Let's begin with the starting design, a 77-residue minibinder, and its target, dTDP-4-dehydrorhamnose 3,5-epimerase from Gammaproteobacteria.

The target: MSSEKIIDNEKGNIRHIVKASSTAFTTFGEAYFTEINFNERKGWKKHLKMTLNLITCYGEVLFYFVHPQSGEIFKIMISSKNNIRLTVRPGIWFCFEGVGISSNLVLNIASIAHDPSESENRPLDFYFGEQE

The starting design: NAESDLRDFLEKSFDISALDDEKEIEENLKNAIKDFDGEILAEKDGKLYFRIGDVYYSYDPKEKLLRVYPTKEEALQ

Modelled complex:
């Protein structure tokens, strides 16, 4: 997780997000946006090869990560005010949740292009344990 | 550099690829704050509030939740 520079400007700020020299950056495969509506979740997802560099561009997003052995869930909440780049290594189960009441936008700057053969999915209730 | 130090801090404190318990995570976090010349701002309501460089954090060990803030005021509200 890296804090990136914001350059203040009265006409609108410049938010730096990644450079070719950035330590967590390996290769560029593709970049895409993911929208997440308020109180919605997207996941669970795991990539076997992709390194993700995630930025909360607008709103606020709660990121969930699953410990690979214990199954315990670790959480990181990042708003667009923080200008944080979150790096996710291959092999980690993750989920996004929209916390911003308007809209929430995440940019992924991925190390490889989309390849369905290296990604896995699980239903949301697999790790959230919806037992009553 | 500052990016490398912050990344190493997070990897030491929140090793999501390794087997850690809640107590180890919190102990690793306090040690990492000290190692990166950070400052513990408060411990209240079971949460740890701290700064590293110009970034402010709160950690809730019950929820395993890290929050990131741009200012001390917002973190301590």
């Amino acid at each position: 997780m890296s804090s990136e520079k914001i350059i203040d400007n009265e006409k609108g700020n410049i938010r730096h997000i990644v450079k070719a020299s950035s330590t967590a950056f390996t290769t560029f495969g593709e970049a895409y946006f993911t929208e997440i509506n308020f109180n919605e979740r997207k996941g669970w997802k795991k990539h076997l090869k992709m390194t993700l560099n995630l930025i909360t561009c607008y709103g606020e997003v709660l990121f969930y990560f699953v410990h690979p052995q214990s199954g315990e869930i670790f959480k990181i909440m990042i708003s667009s005010k923080n200008n944080i780049r979150l790096t996710v290594r291959p092999g980690i189960w993750f989920c996004f949740e929209g916390v911003g009441i308007s809209s929430n936008l995440v940019l992924n700057i991925a190390s490889i292009a989309h390849d369905p053969s290296e990604s896995e999915n699980r239903p949301l209730d697999f790790y959230f344990g919806e037992q009553e | 550099n500052a990016e490398s130090d912050l990344r190493d801090f997070l990897e030491k404190s929140f090793d999501i690829s390794a087997l850690d318990d809640e107590k180890e995570i919190e102990e690793n976090l306090k040690n990492a704050i000290k190692d990166f010349d950070g400052e513990i701002l408060a411990e209240k309501d079971g949460k740890l509030y701290f700064r590293i460089g110009d970034v402010y954090y709160s950690y809730d060990p019950k929820e395993k939740l890290l929050r990131v803030y741009p200012t001390k005021e917002e973190a301590l509200q």

Nothing here is measured; every structure and every effect is a prediction.

The binder lays its fourth strand alongside a target strand, with K64 and L66 making backbone hydrogen bonds to target K75, and L66 also to target M77. From the binder's first helix, L10 touches target M1, E11 forms a salt bridge with target R89, and F14 rests on target F74. Each round mutates the best design so far, which we call the parent.

## Round 1: E3N

Binder E3, early in the first helix, sits near the like charge of target E4. The predicted effect of E3N on binding: essentially none, so the parent stays. N3 finds no steady partner, and the binder shifts, gaining contact with target H67 but losing the salt bridge to target R89. These changes may cancel out.

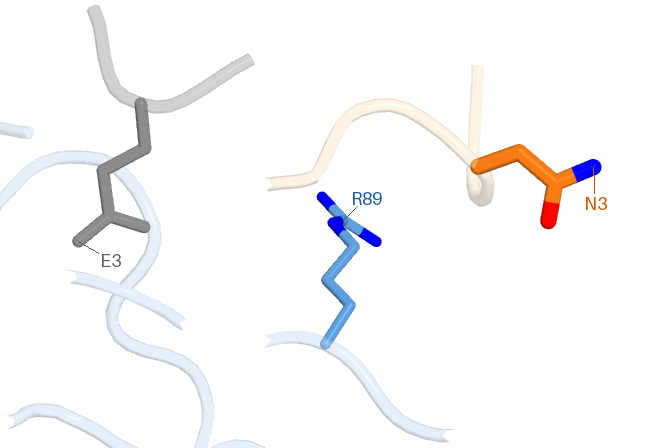
E3N with target R89, the old binder laid onto the new pose; the old side chain is gray, the new one orange and target residues blue. Throughout, dashed lines are the polar contacts of just the one model drawn; the description keeps to bonds found in a majority of the models.

## Round 2: N1S/L10F/Y59Q

Binder N1 grazes target T23, L10 touches target M1, and Y59, in the third strand, brushes target F74. Predicted binding goes down. The variant has no reliable placement, so we cannot tell which mutation is responsible.

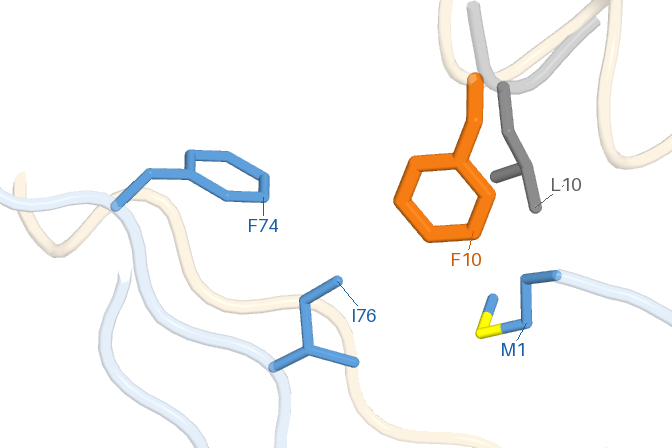
L10F with target M1, F74 and I76, the variant laid onto the parent's pose.

## Round 3: R67W

Binder R67, in the fourth strand, lies against target M77. Once R67W is introduced, we have a weaker predicted binder. No convincing complex emerges; perhaps the broad, rigid indole is too bulky beside the paired strands.

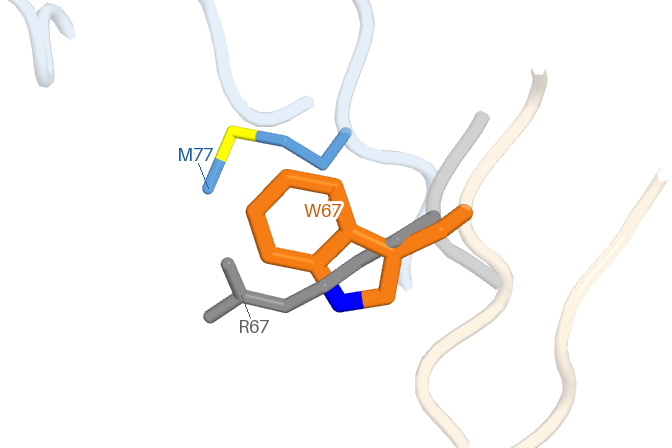
R67W with target M77.

## Round 4: K64Y

Binder K64 leans on target E72 and F74 and forms a salt bridge with that glutamate. With K64Y, the predicted direction is downward. The binding arrangement becomes uncertain, but tyrosine cannot supply lysine's positive charge, which is a plausible cost.

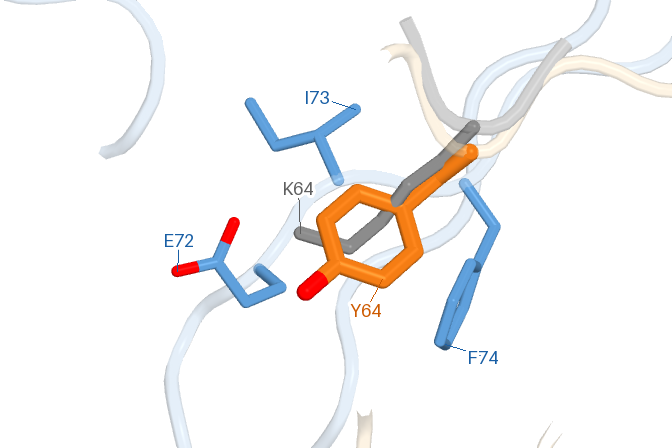
K64Y with target E72, I73 and F74.

## Round 5: V55T

Binder V55, in the third strand, only just reaches target S3. Predicted binding stays put, and so does the parent. T55 hydrogen-bonds to that serine, and binder E3 gains a salt bridge to target R85. Such polar contacts may only repay the cost of displacing water.

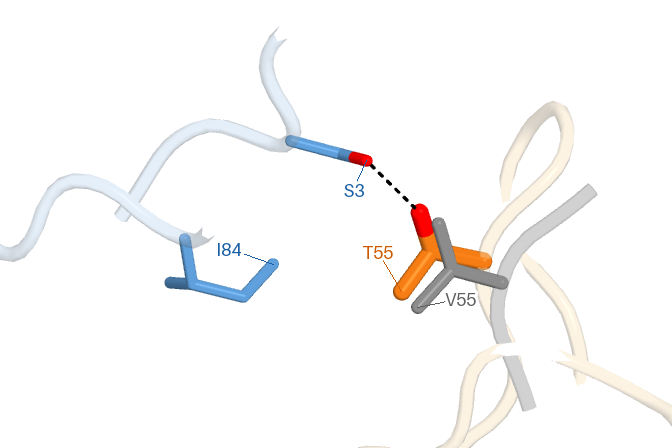
V55T with target S3 and I84.

## Round 6: S13L/S17V/R67I

Binder S13 and S17, a turn apart on the first helix, have no lasting target contact, while R67 lies on target M77. With these mutations, the design becomes a far tighter predicted binder and our new parent.

L13 and V17 both settle on target F74, and I67 still touches target M77. Binder F14 now reaches target F65 and V66, and binder E3 pairs with target R85. Enclosing an aromatic ring with hydrophobic side chains is a likely explanation, though we cannot credit any one mutation.

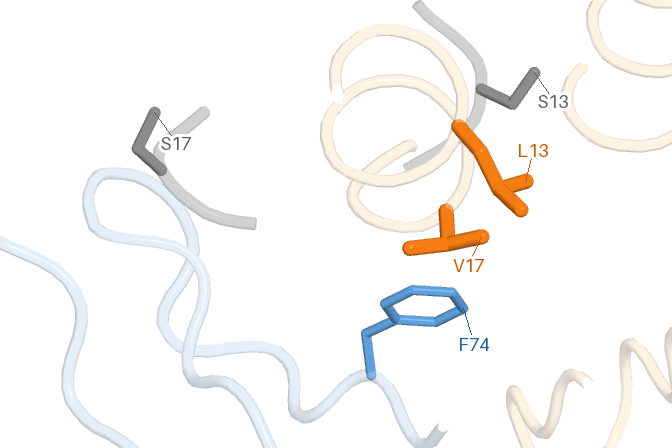
S13L and S17V with target F74, the old binder laid onto the new pose.

## Round 7: L13R

Binder L13 sits against target F74. For L13R, computed binding heads sharply downward. Arginine makes no steady contact, binder F14 loses target F65 and V66, and the salt bridge to target R89 breaks. This single mutation suggests that leucine both covers the ring and helps seat the helix.

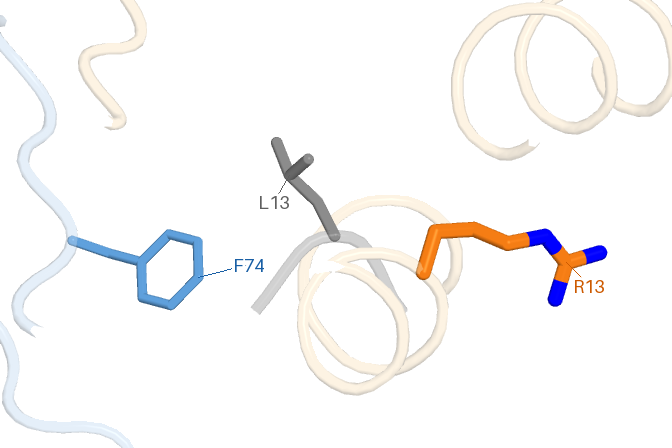
L13R with target F74.

## Round 8: L65P/L66V/P70V

In the binder's fourth strand, L65 touches target K75, while L66 pairs with the target backbone and touches target F74 and I76. Beyond them, binder P70 meets target K81 and N82. Predicted binding falls steeply, with no dependable pose. Proline may distort the strand, but the other mutations could contribute.

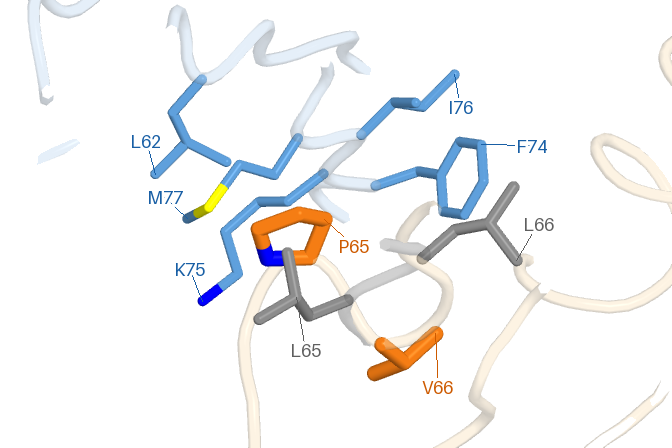
L65P and L66V with target F74, K75, I76 and M77, the variant laid onto the parent's pose.

## Round 9: A18V

Binder A18, on the first helix, touches target H67. Once valine is introduced, the binder is expected to hold more weakly. V18 keeps that contact and adds target E72, but binder F14 loses target I92. The extra bulk may nudge the helix out of position.

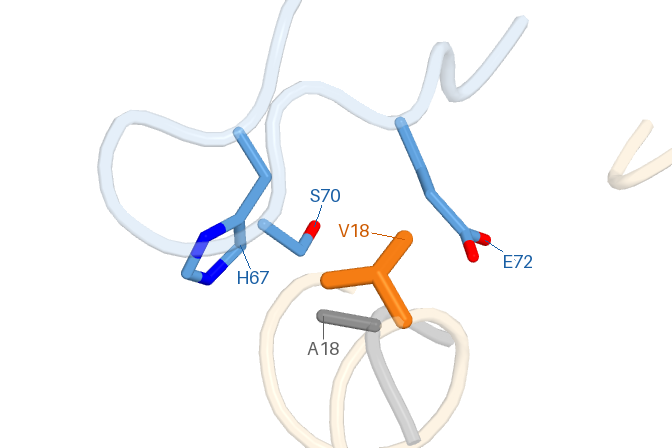
A18V with target H67, S70 and E72.

## Round 10: L13K/F14Q/Y69E

Binder L13 covers target F74, F14 nestles among target F65, V66, H67, P68, F74 and I92, and Y69 skims target N82. The predicted direction is strongly downward. No clear pose remains. Polar replacements probably undo the helix's hydrophobic face, consistent with L13R, although their effects are not separated here.

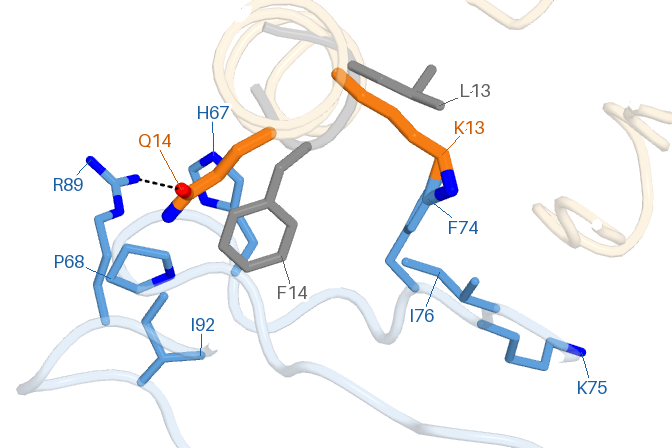
L13K and F14Q with target residues including H67, P68, F74 and I92.

## Round 11: F14E/V17E/A18S

Binder F14 occupies that same patch, with V17 on target F74 and A18 on target H67. Modelled binding drops a long way, and the binder cannot be placed with confidence. Burying carboxylates against a largely nonpolar surface is costly, which may explain much of the loss.

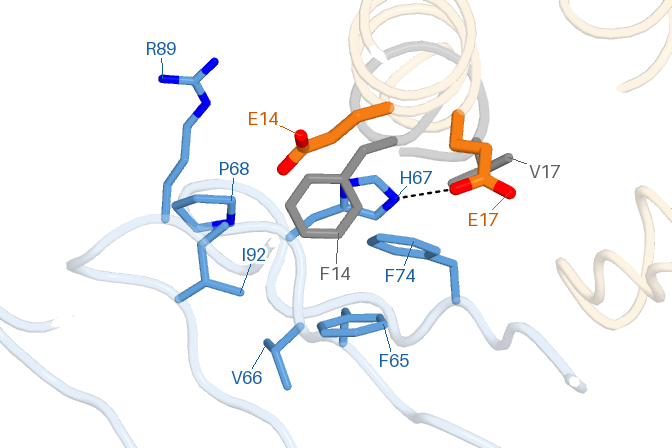
F14E and V17E with target residues including F65, H67, F74 and I92.

## Round 12: A2S

Binder A2, at the start of the first helix, has no regular partner on the target. With A2S, the binder is predicted to be neither tighter nor weaker, and we keep the parent. Serine finds no partner either, which presumably explains the indifference.

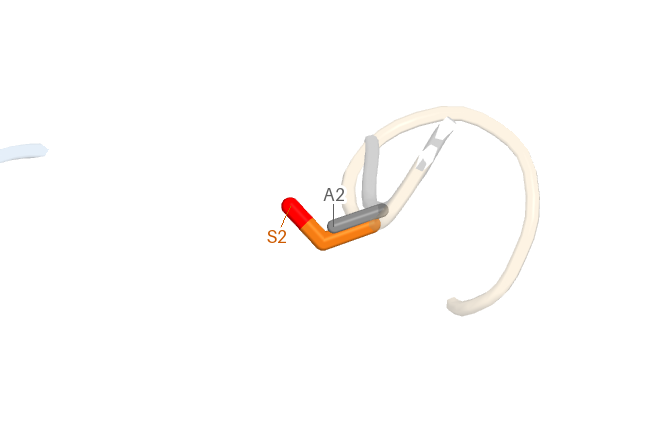
A2S, with no target residue near enough to draw.

## Round 13: Y59I

Binder Y59 makes only glancing contact with target F74. For Y59I, the predicted direction is upward, and this becomes the parent. Isoleucine has no steady target contact, while a backbone hydrogen bond to target N82 passes from binder V68 to Y69. The contacts do not explain the gain.

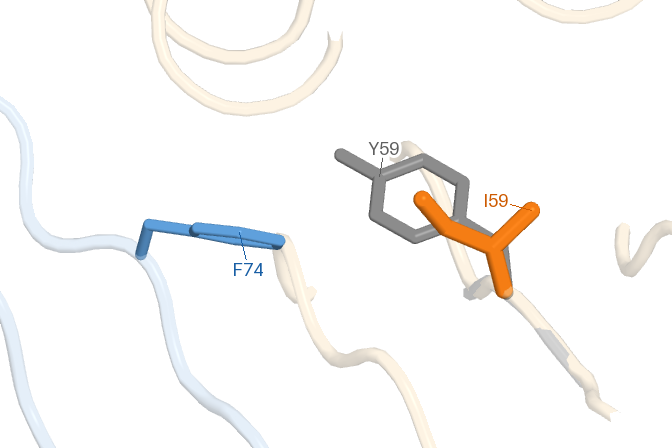
Y59I with target F74.

## Round 14: R7Q

Binder R7, on the first helix, now lies against target A24 and T87. Predicted binding goes up, and we carry R7Q forward. Glutamine hydrogen-bonds to the backbone of target M1, which binder L10 stops touching. The new bond may help, as may removing a positive charge that sat near target R89 in the starting design.

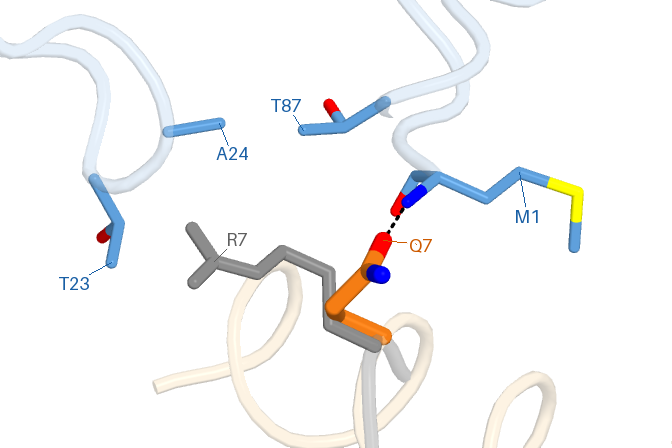
R7Q with target M1, T23, A24 and T87.

## Round 15: F14M

Binder F14 still spans the patch around target F65 and F74. Once F14M is introduced, the design is a weaker predicted binder. Methionine keeps target F65, H67 and F74 but misses V66, P68 and I92, and binder L13 and L66 slip off target F74. A flat ring seems to fill this site better than a flexible chain.

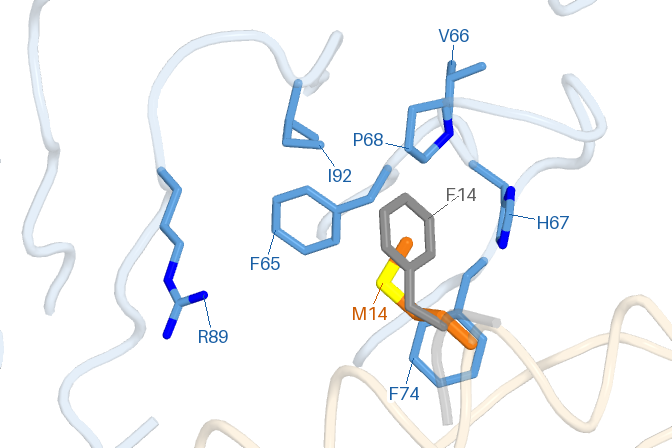
F14M with target F65, V66, H67, P68, F74, R89 and I92.

## Round 16: E3N/E11Q/K64H

By now, binder E3 hydrogen-bonds to the backbone of target T23 and A24 and forms a salt bridge with target R85. Binder E11 and K64 bridge to target R89 and E72, respectively. The computed direction is steeply downward.

N3 loses its hold, Q11 hydrogen-bonds to target R89, and H64 keeps the strand pairing, touches target E72 and F74, and bonds to the backbone of target I73. These contacts apparently cannot replace the charge pairs. E3N was harmless in round 1, but E3 then had no such network to lose.

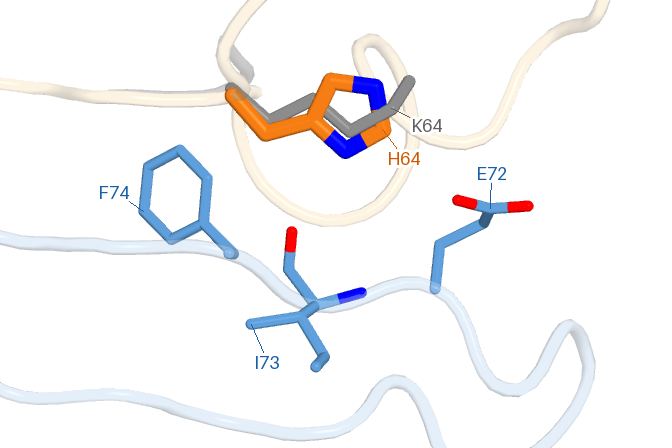
K64H with target E72, I73 and F74.

## Round 17: E3A/A18N/L41G

Binder E3 holds that network, A18 touches target H67 and E72, and L41, in the first strand, has no steady target contact. Predicted binding goes far down. A3 makes no lasting contact, and although N18 adds a hydrogen bond to target S70, binder L10 and L66 leave target F74. The lost charge, crowding at binder position 18 and a strand loosened by glycine could each contribute.

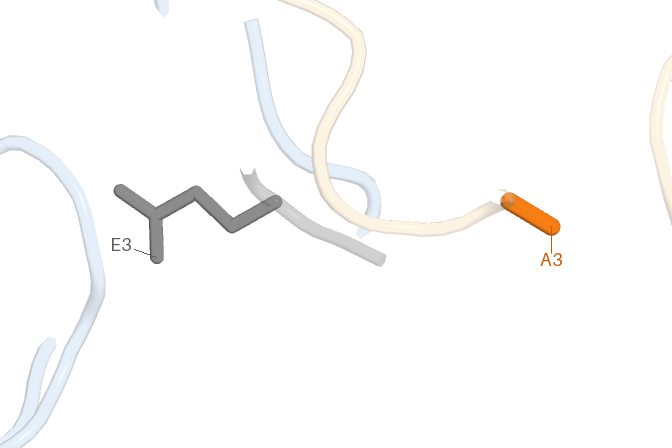
E3A, the old binder laid onto the new pose, with no target residue near enough to draw.

## What this target wants

The best design comes from round 14. It carries R7Q/S13L/S17V/Y59I/R67I and is predicted to bind far better than the start.

Its sequence: NAESDLQDFLEKLFDIVALDDEKEIEENLKNAIKDFDGEILAEKDGKLYFRIGDVYYSIDPKEKLLIVYPTKEEALQ

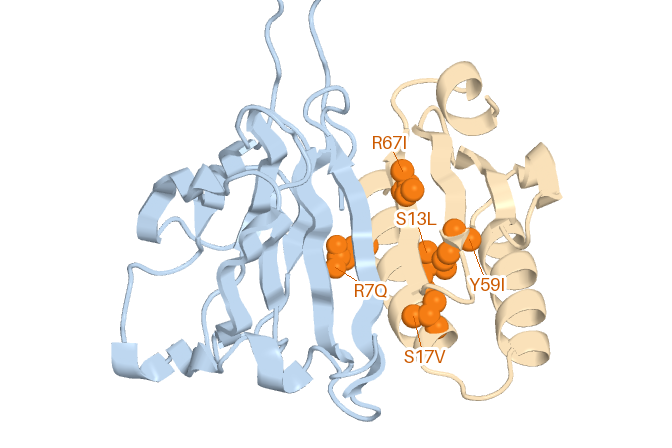
The whole final complex, target in pale blue and binder in pale orange, with side chains that differ from the start as orange spheres.

The predictions favor a hydrophobic helix face around target F74: binder L10, L13 and V17, an aromatic F14 reaching into the neighboring patch, and a small A18. Beside it, they favor a regular binder strand from K64 to V68, paired with target K75 and M77, with L66 against target F74 and I76.

Around that core, the favored design matches charges, with binder E3, E11, E63 and K64 facing target R85, R89, K75 and E72, respectively. Glutamine is preferred to arginine at binder position 7, and isoleucine to tyrosine at 59.

On the binder, the predictions argue against charged or polar residues on the hydrophobic face, extra bulk at 18, tyrosine at 64 and tryptophan at 67. From combined mutations, and so less certainly, they also argue against proline in the pairing strand and against giving up the surrounding salt bridges.